# Substitutions in a minibinder against a WcbI family acetyltransferase

The target was a WcbI family polysaccharide biosynthesis putative acetyltransferase from Vibrio parahaemolyticus.

Target sequence: MKYAVLGNCQSGAISAMLDHLLPSWEKVPLIAVHLITKSNDEKMLDAISTVDVLVHQPISDSFGFFSIDALKCRFPHIKFISFPNIYFSGYFSSLMYLRKPKGGTLPGVVGDYHDKRVIEGYLKGSSVSEIMNDMKCPLECSNGLVLRSITQLKDRESSLDIKISKYIEDNYLKRQLFYSFNHPCNELLELVAREVCRLIGEPEIDKSFPREYLANFIFPIDASIKNELINP

Starting binder: DDDDDDDDEYDEVQKKIAKLVKKFLKIVEELIEDYDDDDDDDLEELADKILPVYVKFNNDIMELVPGMDVEFVDDDDDDDDDDDDFR

All structures and changes in binding described here were computed, not measured.

## M62→L + D80→E

The starting binder had no reliable pose, so neither old residue had assignable contacts. Predicted affinity increased, and both substitutions were kept. L62, in helix 2, packed against target I119 and Y122, while E80, in helix 3, only grazed target R156. That suggests leucine's hydrophobic contact mattered more, though neither was tested alone.

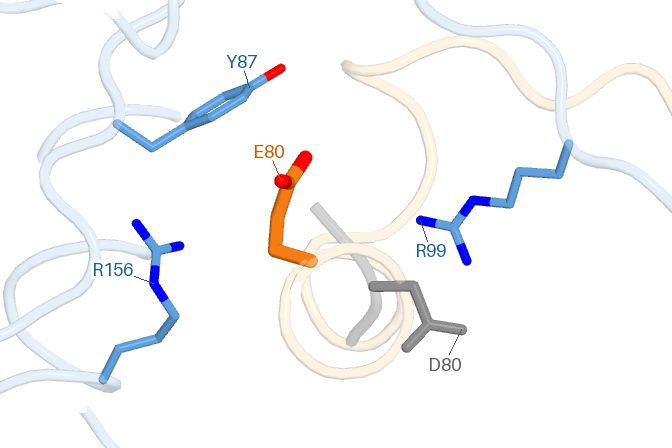
D80→E near target Y87, R99 and R156, with the old side chain (overlaid on the new pose) gray, the new one orange and target residues blue. These views use one predicted model apiece and draw its polar contacts as dashes; the discussion ignores those that don't recur across predictions.

## D84→Q + R87→M

D84, in helix 3, had no stable contact, while terminal R87 formed a salt bridge with target D112. Predicted affinity hardly moved, and the pair was dropped. Q84 reached target Y97, R99 and T105 in a shifted pose, but losing the bridge and other contacts may have offset this.

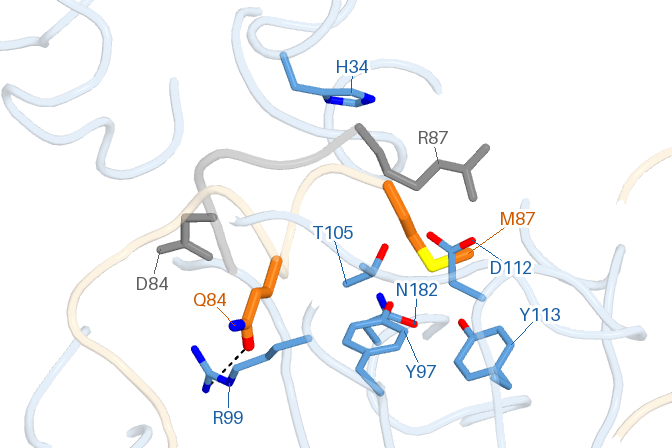
D84→Q + R87→M, overlaid near target Y97, R99, T105 and D112.

## F72→L + D83→A

F72, on the binder's strand, rested on target M96 and K116; D83, in helix 3, brushed target Y97. The calculation showed no real preference, so neither was kept. L72 still met M96, hinting that the aromatic ring was dispensable.

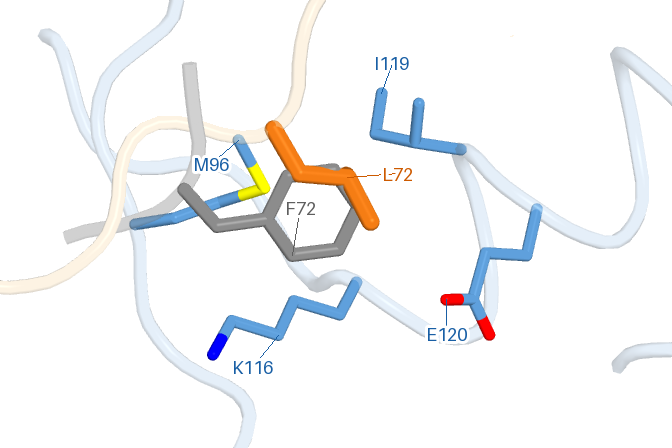
F72→L beside target M96 and K116.

## V21→M + F24→Y + K56→S

In helix 1, V21 skimmed target G108 and V109, and F24 packed on V109; K56, in helix 2, grazed target V128. This candidate was disfavored by the calculation and discarded. It had no dependable pose, so contacts could not reveal the cause.

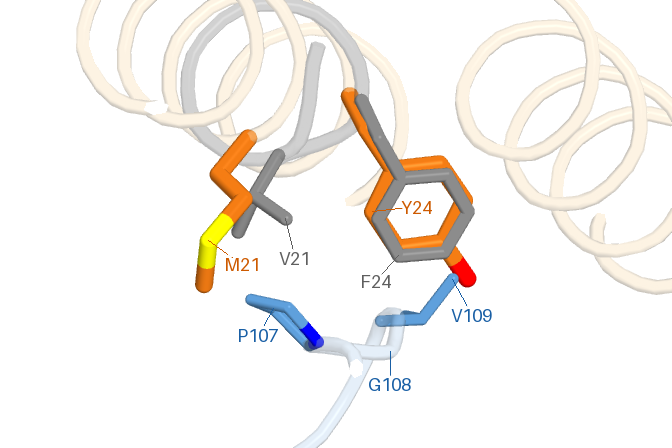
V21→M + F24→Y near target P107, G108 and V109.

## V55→I + E63→D

Within helix 2, V55 touched target V128 and I131, and E63 hydrogen-bonded through its backbone to target Y122. Predicted affinity rose, making this the best design so far. I55 additionally reached target V118, M132 and M135, its extra carbon probably filling this hydrophobic patch better. D63 also hydrogen-bonded to Y122 and may have contributed.

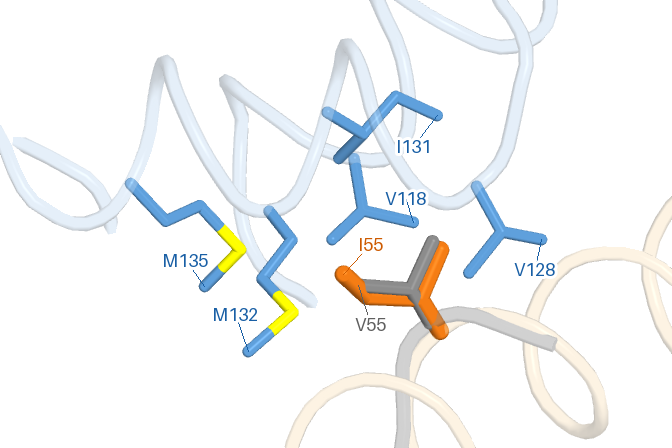
V55→I among target V118, V128, I131, M132 and M135.

## F72→V + D85→R

F72 lay against target M96 and K116, while D85, in the tail, had no consistent partner. Predicted affinity was essentially unchanged, and the pair was set aside. V72 retained the M96 contact, and R85 placed a positive charge near the likewise positive target K100.

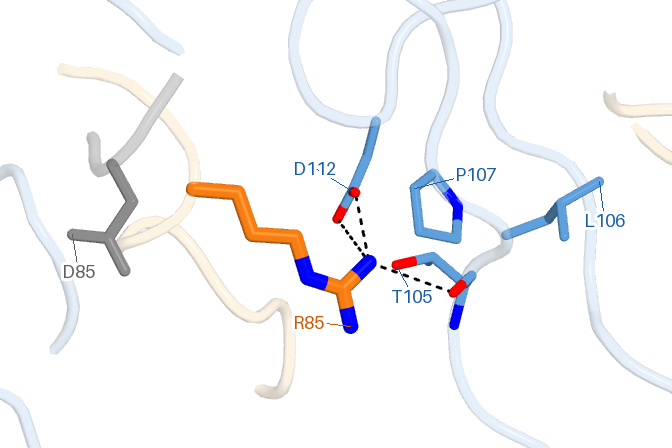
D85→R, overlaid near target T105, L106, P107 and D112.

## V73→I + D77→S

Strand residue V73 lightly touched target M96 and Y97, and loop residue D77 formed a salt bridge with target R99. The calculation rated this candidate about level, and it was not retained. In a shifted pose, I73 packed on Y97 and R99, perhaps compensating for the bridge that serine could not make.

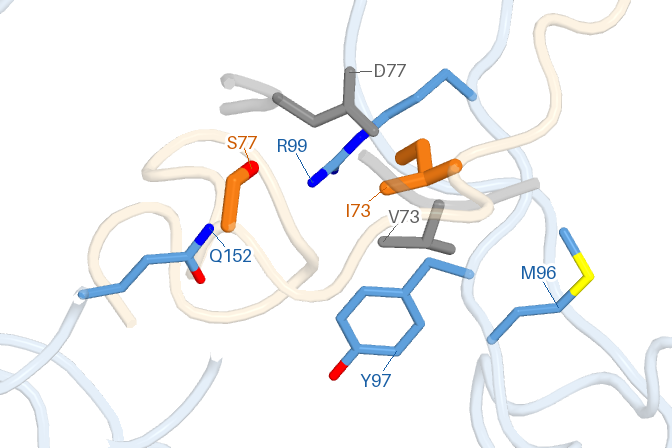
V73→I + D77→S, overlaid near target M96, Y97, R99 and Q152.

## D7→S + I17→P + V73→A

In helix 1, D7 had no regular contact and I17 leaned on target P107; V73 grazed target M96 and Y97. Predicted affinity decreased sharply, and the candidate was rejected. No trustworthy pose remained. Proline may have disrupted the helix, though the other substitutions could share responsibility.

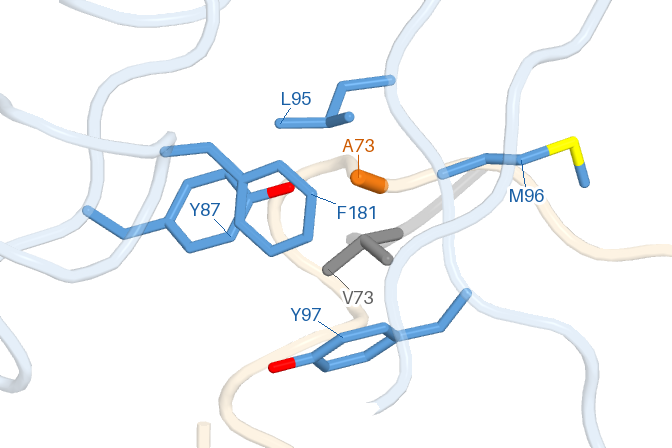
V73→A near target L95, M96 and Y97.

## L62→I + F72→D + D74→E

L62 packed on target I119 and Y122, F72 on target M96 and K116, and loop residue D74 brushed target Q152. The calculation disfavored the set, which was dropped. The pose moved; I62 kept its partners, but D72 and E74 had none. A carboxylate was probably a poor match for hydrophobic M96.

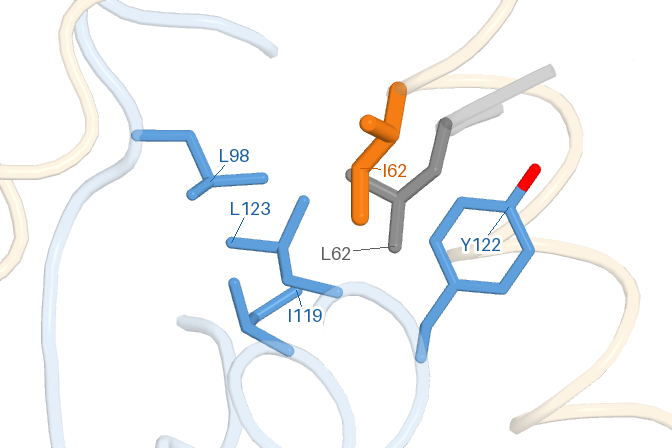
L62→I beside target I119 and Y122.

## D6→L + D75→P + R87→N

D6, in helix 1, touched target K102, loop residue D75 touched target Y87, and R87 now only skimmed target N216 and F217. Predicted affinity stayed about the same, so nothing carried forward. As the pose shifted, P75 met target F181 and N87's backbone hydrogen-bonded to target Y97, possibly balancing the lost K102 contact.

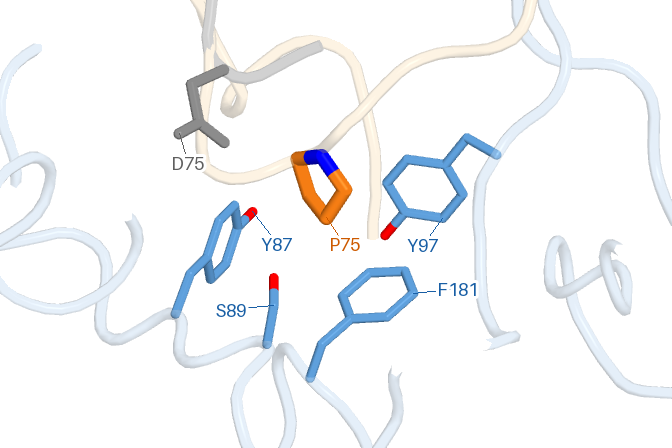
D75→P, overlaid near target Y87 and F181.

## N58→E + D75→P + D83→K

N58, in helix 2, hydrogen-bonded to target H114 and touched target V118; D75 rested on target Y87, and D83 lacked a steady partner. This combination was favored by the calculation and adopted. E58 kept the H114 bond and added one to target V109's backbone, plausibly through its longer reach. P75 met target F181, K83 met target F63, and V73 paired backbone to backbone with target Y97. With the pose shifting too, no substitution could be credited alone.

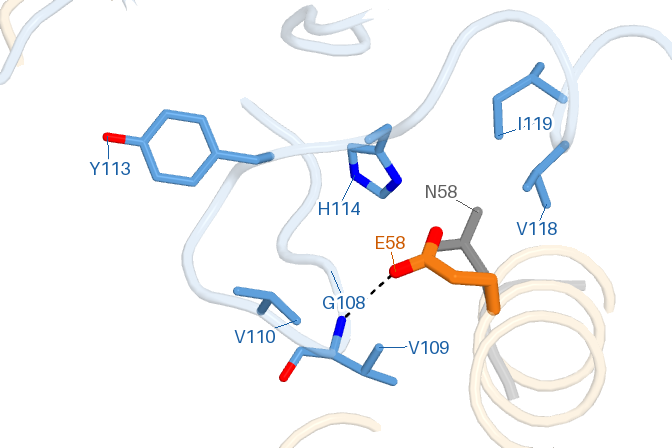
N58→E near target V109, H114 and V118.

## V21→W + D63→F + E71→L

V21 packed on target V109, D63 hydrogen-bonded to target Y122, and strand residue E71 grazed target Y97, L98 and R99. A large decrease in predicted affinity ruled this candidate out. W21, F63 and L71 still hydrogen-bonded to V109, Y122 and R99 respectively, so the contacts did not explain the drop well.

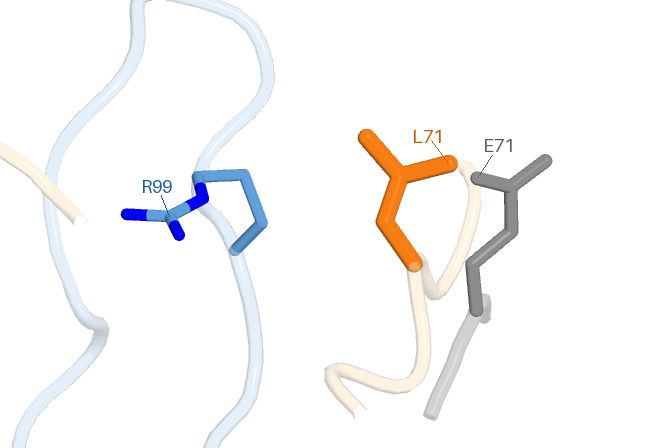
E71→L beside target R99.

## E58→Q + L62→I + V73→N

E58 bonded to target V109 and H114, L62 packed on target I119 and Y122, and V73 paired with target Y97 while touching R99. The calculation strongly disfavored these substitutions, and none was kept. Q58 and I62 preserved their partners, but N73 lost Y97. Asparagine's weak strand preference may have mattered, as may the lost charge at 58.

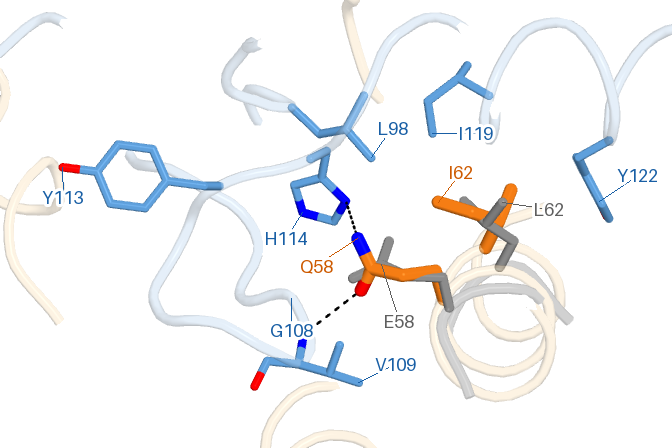
E58→Q + L62→I near target V109, H114, I119 and Y122.

## D78→L + D84→L + F86→T

Loop residue D78 touched target Y87, and D84 contacted target G104 and T105. F86, in the tail, occupied a pocket including target V33, H34, I59 and F63. Predicted affinity increased, and all three carried forward. L84 took over that pocket, T86 hydrogen-bonded to target Y87 and Y97, and L78 packed on Y97 and R99. Binder E80 also gained a salt bridge with target R156. The rearranged tail apparently kept the pocket filled while adding polar contacts.

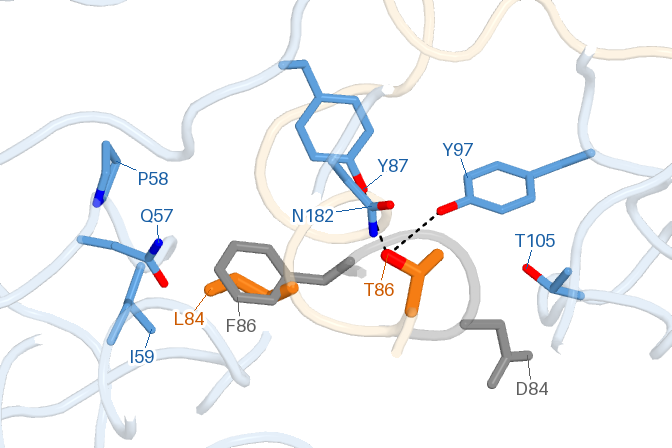
D84→L + F86→T, overlaid near target Q57, I59, Y87 and Y97.

## I55→V + L62→F + D77→K

I55 filled the patch around target M132, L62 touched target I119 and Y122, and D77 now formed a salt bridge with target R148. Predicted affinity fell, so the best design so far stood. F62 added target L98 and V118, but V55 lost M132 and M135, and K77 lost the bridge. Those losses probably outweighed the gain.

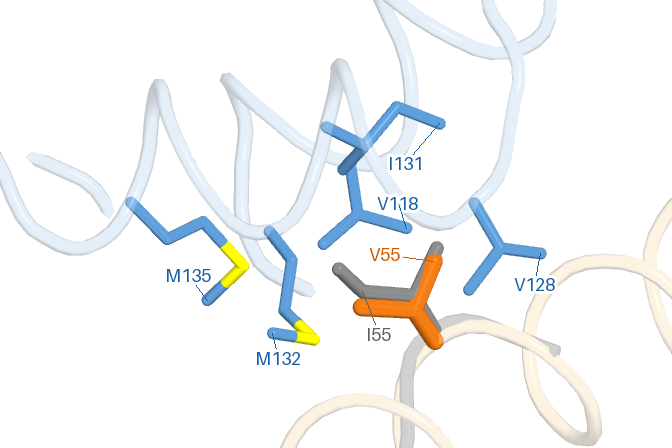
I55→V near target V128, I131, M132 and M135.

## P66→F + F72→V

P66, at the end of helix 2, had no lasting contact; F72 touched target M96, L98, I119 and E120. The calculation favored the pair, and both were kept. F66 covered target I119, Y122 and L123, while V72 retained all but E120. Since F72→V had appeared in a neutral candidate, F66 seemed the likelier contributor, although the background differed.

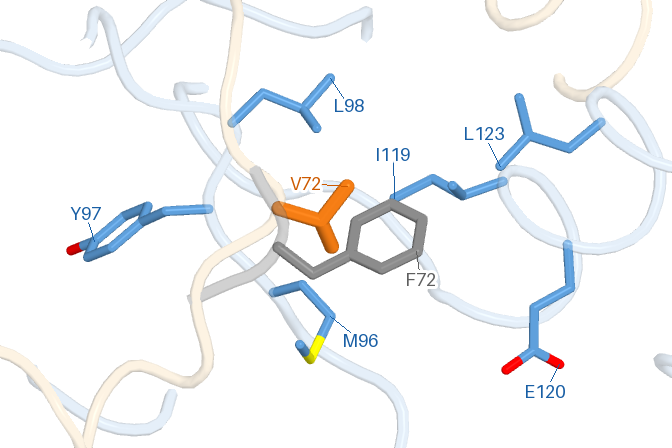
F72→V near target M96, L98, I119 and E120.

## What the predictions favor against this target

That last candidate was the best overall, with a confident modelled interface and predicted affinity far above the start.

Final binder: DDDDDDDDEYDEVQKKIAKLVKKFLKIVEELIEDYDDDDDDDLEELADKILPVYIKFENDILDLVFGMDVEVVDPDDLDEDDKLDTR

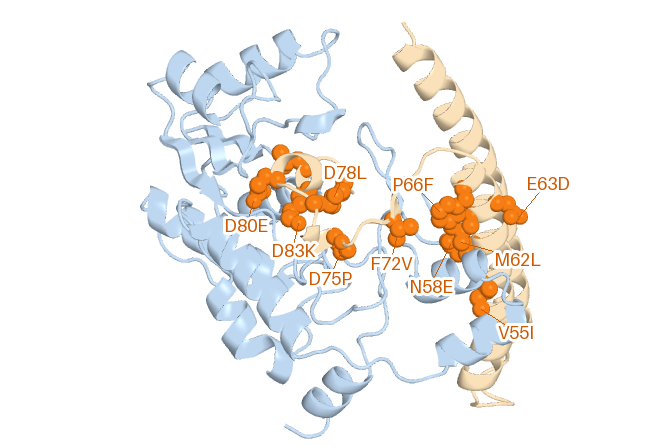
The final complex, with the target pale blue, the binder pale orange and side chains that differ from the start as orange spheres.

The predictions favor a hydrophobic face on binder helix 2: isoleucine at 55 against target M132 and M135, with leucine at 62 and phenylalanine at 66 over target I119 and Y122. Alongside, binder E58 hydrogen-bonds to target V109 and H114, and binder D63 to target Y122.

On the binder's strand, they favor a hydrophobic residue at 72, where valine suffices, and valine at 73 pairing with target Y97. Further along, binder P75 meets target F181, L84 fills the pocket by target I59 and F63, and T86 bonds to target Y87. Binder acids at 3, 77, 80 and 82 complement target K102, R148, R156 and R99 respectively.

Choices to avoid, all inferred from combined substitutions, include proline inside helix 1, aspartate at 72, alanine or asparagine at 73, and lysine at 77. Larger residues at 21 and isoleucine at 62 also appeared only in candidates disfavored by the calculation.